A minibinder for an actinomycete arabinofuranosidase

The site on this non-reducing end alpha-L-arabinofuranosidase from Actinomycetes mixes nonpolar side chains with charges and exposed backbone. A binder must cover the greasy surface without stranding polar groups that water would otherwise satisfy. Ours is a 63-residue minibinder with four strands.

Target sequence: METLAADAVVEGSLMITLLKHCDRVRSASRAQLVNVIAPIMAEEQGPAWRQTVFYPFAEAAHHAKGTVYVPAIDAPRVHTEAYGDVDAVEAVVTWDEHTREGLLLVVNRDAEAAHTLSVDLSGLSQADAADMRITHAMMLHDDDPHRQNTAEQPDAVVPVPLDANAADGRVSFALPPISWAAVRFSAAPDSL

Starting binder: RKLHTVESEAETEYEDGNRREKYEMKMYREKDGKKYVLEVELEIEYDKNGNVEAEFEMENKEL

This is the structural model for those sequences.
């Protein structure tokens, strides 16, 4: 079973849901995760399997640490066949107060419109707000949501740099239709 | 705004041309005075010939 660019966005949405609602994980929620992950992980062509749906999981496993917060999102609700009526944009933030490092995960589920987002992170720490800076920003998206990674093109859909800005404890960027993004940020001092 | 806490770990190990990657997340929460953890683990092994094996586990436990 081959993975689509849209499947990576679905996986990213599931990871956001997992982080936000881990108290509600039941057999049905586990089955959704296994059904998305297992068919892709079982493909004989490892690089292709890894390239689309693996990246959101790996990003969370590397960098989602500390306290989980829900940012305020003003976004239109959209009708999808997979999820019914949902907000177009969903996000979660993790913040490690000891290392002063954070991760913002966000999905744009709108099939038609790009959305420009501004996320206020100053509530994580007022003392650190002015020092918050982006350390890495990436996005998964393809103009063709049915594009696949294949043996011939195993990296057709991979994370790309996201042009994101940070100022005064806010992070802003634009997401095209059907995209997932990860923004890492820090208020820790640079090493000497 | 504040929900729960999460710990995560990712590591890569190389041995005799094989590569093993392990990804783990633990999400801690409290409900009605009881503490719980949801553990999620993915392990991927790549051999010298490019074959891939993956194992995914998820467990919700009371502490």

Every structure and binding outcome here is computed, not measured. Each round makes substitutions in the working design, the best binder so far, and is compared with it.

Round 1. In the prediction, Val6His renders the binder far less sticky toward the target. Val6, on the first strand, nestles among target Leu19, Ala64, Lys65, Val68 and Thr94 while its backbone pairs with Gly66. The variant cannot be placed reliably, suggesting that a larger, polar ring does not fit. Valine stays.

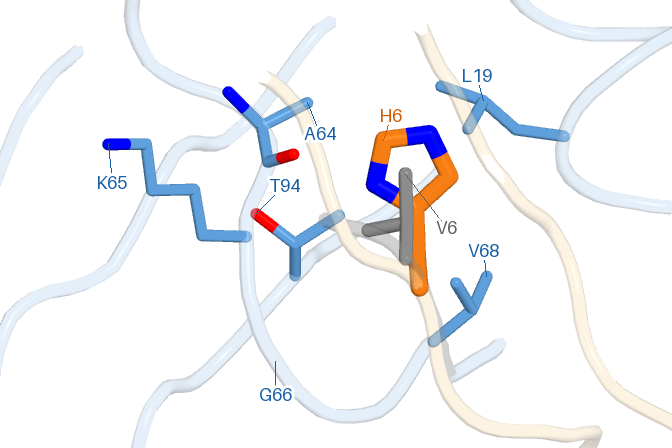
Val6His, with the old side chain gray, the new one orange, and target residues including Leu19, Val68 and Thr94 blue. Dashes in these pictures mark polar contacts in a single prediction; the discussion ignores those that don't recur across predictions.

Round 2. The complex bearing Met27Phe is likely about as tight as with the working design. Both side chains reach from the second strand to target Leu18, Leu19 and Cys22, so this patch apparently accepts either a flexible or an aromatic hydrophobe. The substitution is not adopted.

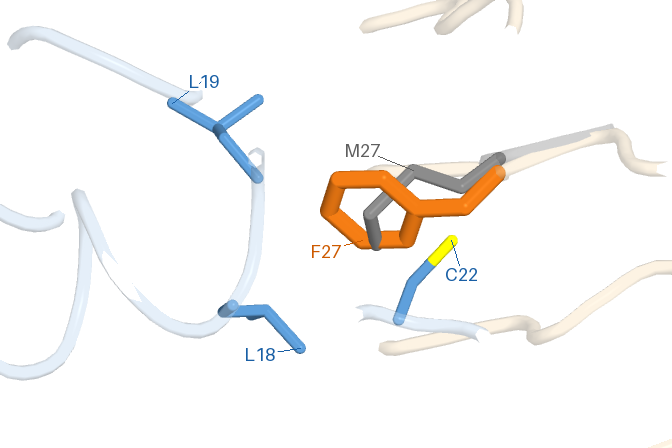
Met27Phe beside target Leu18, Leu19 and Cys22.

Round 3. All told, the Phe56Trp variant is predicted to bind much as before. On the fourth strand, the larger ring keeps target Val34 and exchanges Ile37 for Pro39 and Phe57, while binder Tyr46 loses its hydrogen bond to target Arg50. Gains and losses may cancel, and phenylalanine stays.

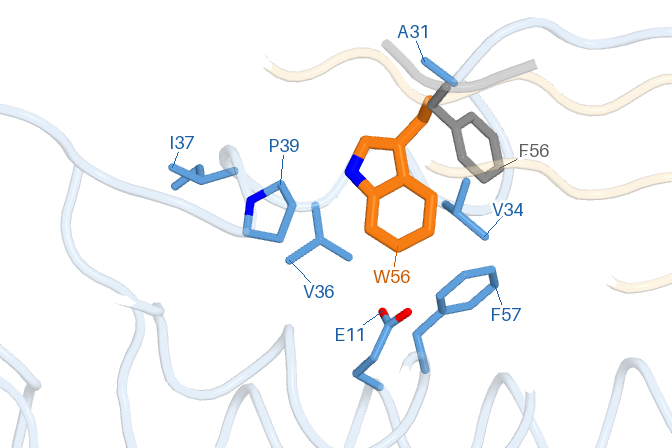
Phe56Trp among target Val34, Ile37, Pro39 and Phe57.

Round 4. What Ser8Ala produces is weaker predicted binding. Ser8, on the first strand, hydrogen-bonds to the backbone of target Ala61 and Ala64, near a helix end, and to Lys65. Alanine yields no dependable binding arrangement. Since only the hydroxyl is removed, its bonds probably matter, and serine stays.

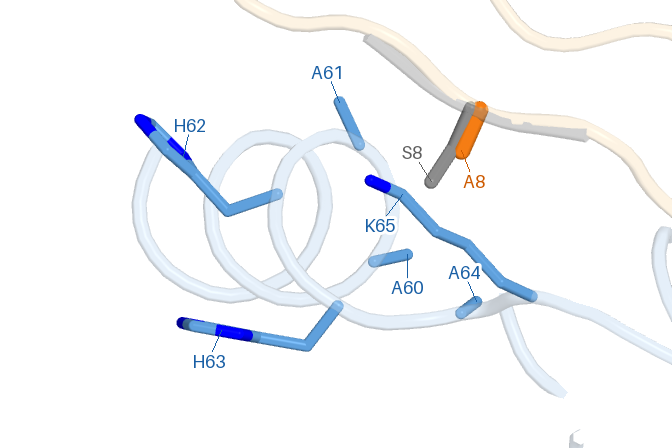
Ser8Ala beside target Ala61, Ala64 and Lys65.

Round 5. As modelled, Ser8Asp makes the binder far less sticky, and its position on the target becomes uncertain. Aspartate might seem a good partner for target Lys65, but a charged carboxylate cannot donate hydrogen bonds to backbone carbonyls as serine can. That may explain the loss, and the variant is dropped.

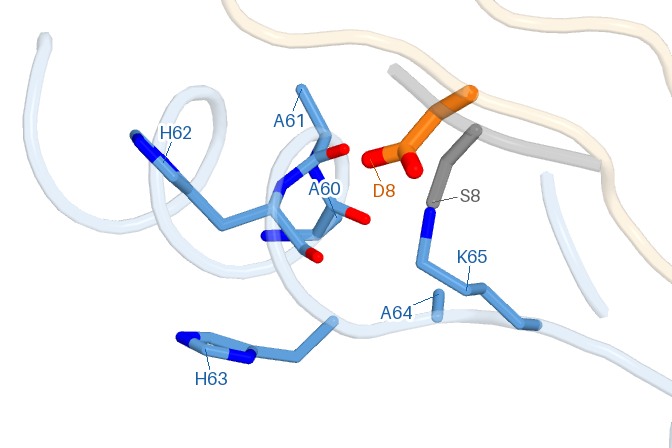
Ser8Asp laid onto the earlier design's pose, near target Ala61, Ala64 and Lys65.

Round 6. The complex bearing Leu3Gln/Met27Phe is likely far tighter, and this becomes the working design. Leu3, in the opening loop, lay against target Lys20, Val68 and Val70, whereas Gln3 finds no lasting partner. Phe27 keeps methionine's neighbours, and binder Met25, Leu42 and Ile44 gain target Phe57, Pro39 and Ile40, respectively. Met27Phe alone was neutral, which implicates Leu3Gln, by itself or in combination. Perhaps releasing the loop lets the sheet settle better.

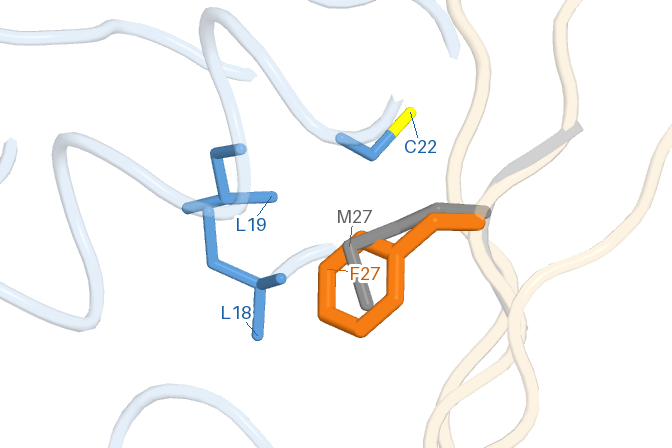
Met27Phe with target Leu18, Leu19 and Cys22.

Round 7. Overall, the Ile44Phe variant is expected to bind far more weakly. Both residues touch target Ile40 from the third strand, but the newly gained contacts of binder Met25 and Leu42 disappear. The rigid ring may prop the sheet away from the surface. Isoleucine stays.

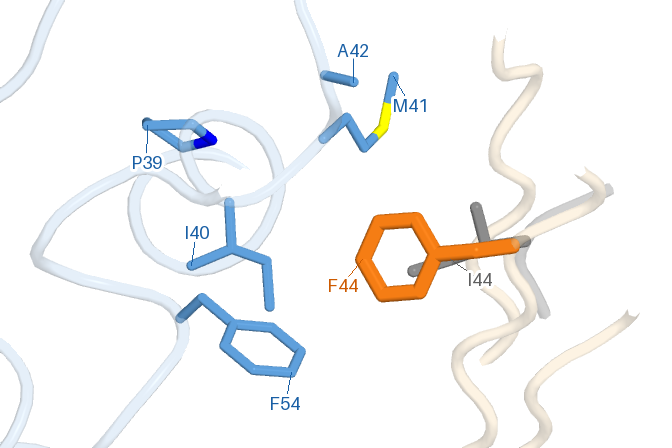
Ile44Phe near target Pro39, Ile40 and Phe54.

Round 8. Ala10Gly produces much weaker computed binding. The first-strand methyl group rests on target His62, whereas glycine only grazes Ala61 and His62. Glycine also makes a strand more flexible, so both packing and backbone order may suffer. Alanine is retained.

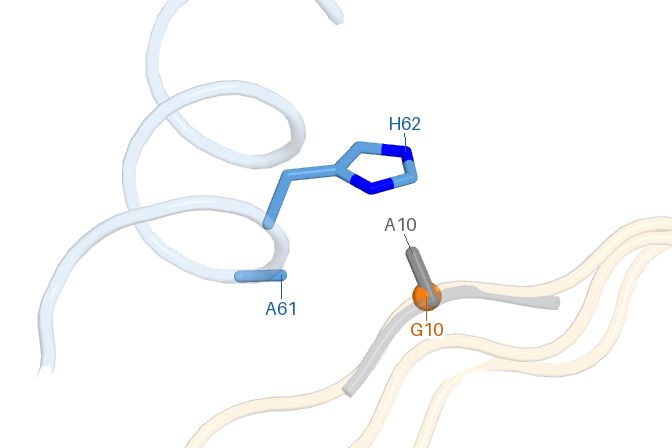
Ala10Gly beside target Ala61 and His62.

Round 9. In the model, Phe27Lys leaves the binder far less sticky. Phenylalanine covers target Leu18, Leu19 and Cys22, while lysine gives no trustworthy arrangement. Burying a charge on this nonpolar patch is probably too costly, and the ring stays.

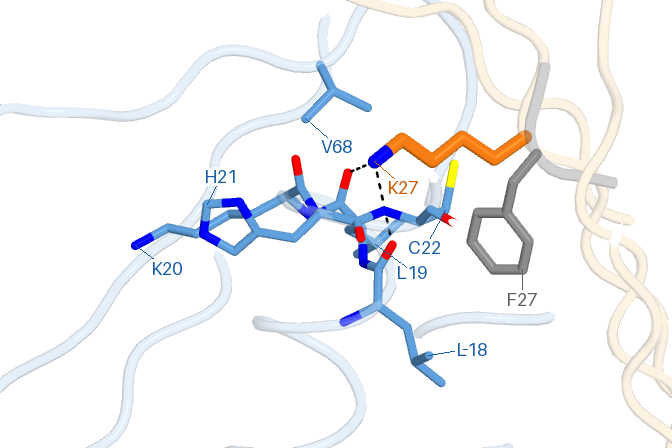
Phe27Lys near target Leu18, Leu19 and Cys22.

Round 10. The complex bearing Ser8Trp is likely far looser than with the working design, and no convincing placement emerges. A bulky indole presumably cannot reproduce serine's close hydrogen bonds around target Ala61, Ala64 and Lys65. Serine again stays.

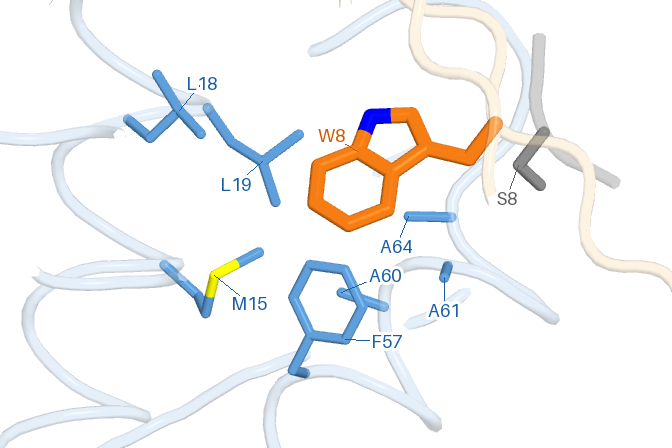
Ser8Trp with target Leu19, Phe57, Ala61 and Ala64.

Round 11. All told, the Arg29Phe variant is predicted to bind more strongly, and it becomes the working design. This second-strand position still contacts target Cys22 and Asp23, but binder Lys31 now hydrogen-bonds to the Asp23 backbone, and binder His4 reaches target His21. Arginine had no salt bridge to lose here, and the ring may seat this target loop better.

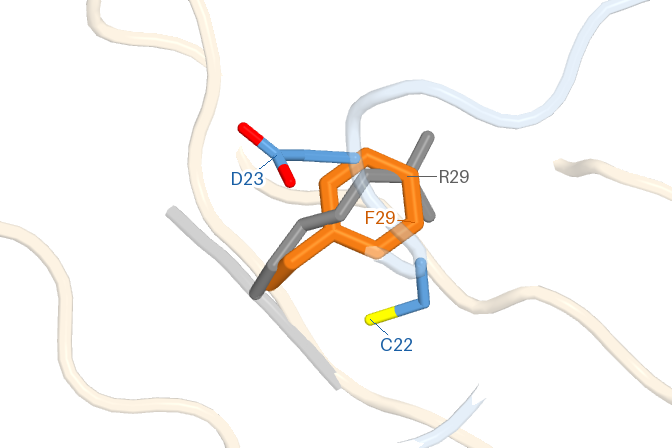
Arg29Phe beside target Cys22 and Asp23.

Round 12. What Phe27Tyr/Lys31Leu produces is weaker predicted binding. Tyr27 retains target Leu18, Leu19 and Cys22, while Leu31 gives up the hydrogen bond and merely brushes target Asp23 and Arg26. The lost bond, a hydroxyl in greasy surroundings, or both could be responsible. Neither substitution is kept.

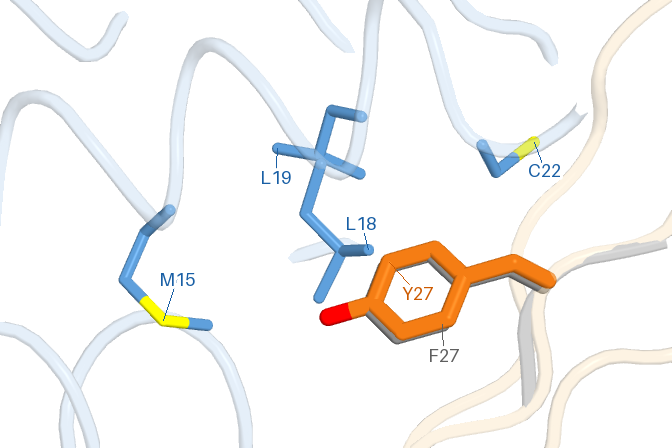
Phe27Tyr among target Met15, Leu18, Leu19 and Cys22.

Round 13. By the calculation, Phe29Tyr leaves the binder about as sticky as before. Either ring lies against target Cys22 and Asp23, and this partly polar spot seems to tolerate a hydroxyl without rewarding it. Phenylalanine stays.

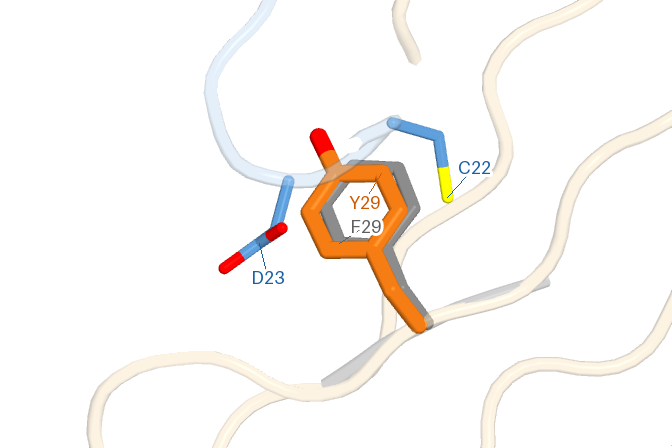
Phe29Tyr beside target Cys22 and Asp23.

Round 14. The complex bearing Val6Leu/Phe56Leu is likely far looser, with no reliable geometry. Leucine may crowd valine's niche by target Leu19 and Thr94, or incompletely replace the ring against target Leu33, Val34, Ile37 and Phe57. These effects cannot be separated, and the pair is dropped.

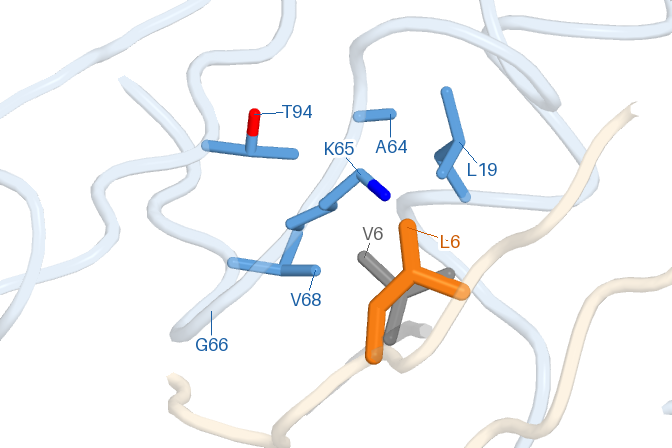
Val6Leu among target Leu19, Ala64, Lys65 and Thr94.

Round 15. Overall, the Val6Glu/Glu7Ile variant is expected to bind far more weakly, and it cannot be positioned with confidence. Binder Glu7 only skims target Ala64, so a charge in valine's niche is the likelier cause, though neither change is tested alone. Both are discarded.

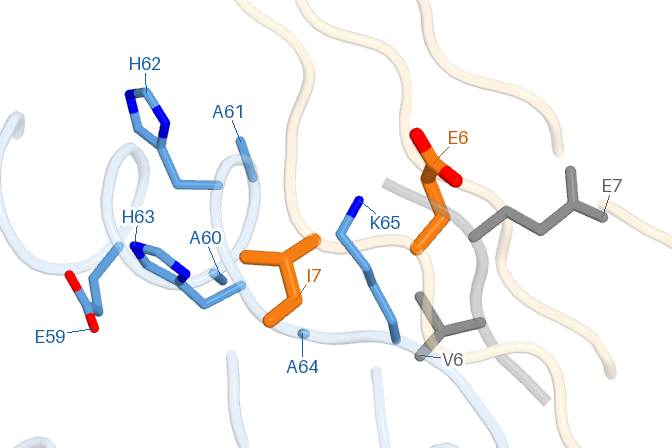
Val6Glu/Glu7Ile laid onto the earlier design's pose, near target His63, Ala64 and Lys65.

Round 16. Phe56Trp, tried on the current working design, produces weaker modelled binding. Tryptophan trades target Leu33, Val34, Ile37 and Phe57 for Val36, and binder Met25 also loses target Phe57. The same substitution was neutral in round 3, so the intervening changes may have left less room for it. Phenylalanine stays.

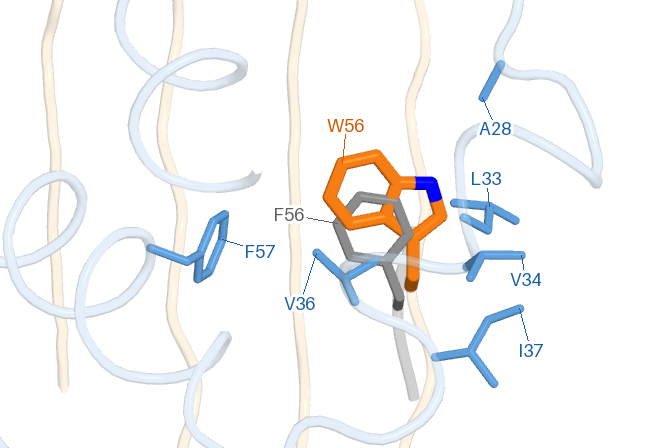
Phe56Trp among target Leu33, Val34, Val36, Ile37 and Phe57.

Round 17. In the prediction, Ser8Asp/Val52Met renders the binder far less sticky. Asp8 keeps a hydrogen bond to target Ala64 but loses those to Ala61 and Lys65. On the fourth strand, Met52 abandons valine's packing against target Ile40 and Ala42. Round 5 suggests that aspartate could account for the loss, leaving methionine's effect unknown. Neither is kept.

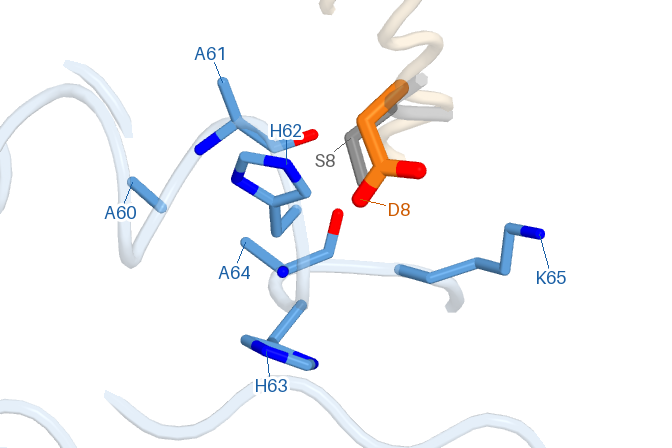
Ser8Asp beside target Ala61, His62, Ala64 and Lys65.

The best design is that of round 11, Leu3Gln/Met27Phe/Arg29Phe. Its interface is confidently modelled, and it is predicted to bind far better than the starting binder.

Final sequence: RKQHTVESEAETEYEDGNRREKYEMKFYFEKDGKKYVLEVELEIEYDKNGNVEAEFEMENKEL

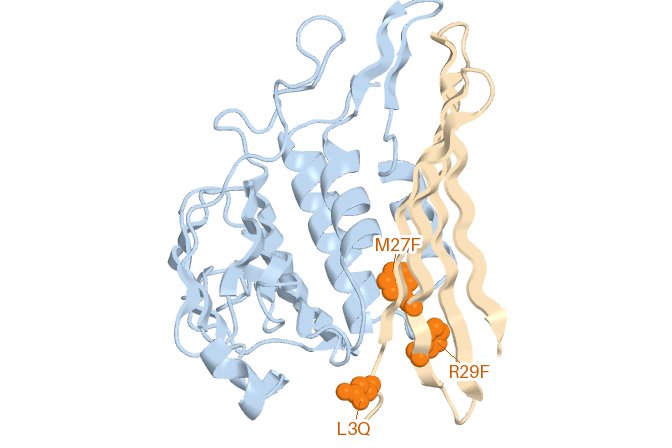
The final complex, with the target pale blue, the binder pale orange, and side chains that differ from the start as orange spheres.

For this target, the predictions favor a first strand that makes backbone hydrogen bonds and carries small side chains: Val6 beside target Leu19, Ser8 offering its hydroxyl to the helix end, and Ala10 against target His62. On the second strand they favor a hydrophobe at 27 and phenylalanine or tyrosine at 29, with Lys31 possibly helping through its hydrogen bond. In the loop, glutamine is preferred to leucine at 3, at least alongside Phe27.

Binder Ile44 and Phe56 extend the nonpolar face. Binder Tyr23, Met25, Val40 and Leu42 gather around target Phe57, and binder Glu21 forms a salt bridge with target Arg50, although no substitution tests these positions. The predictions argue against bulk or charge at 6 and 8, losing the hydroxyl at 8, glycine at 10, lysine at 27, and larger aromatic replacements at 44 and 56.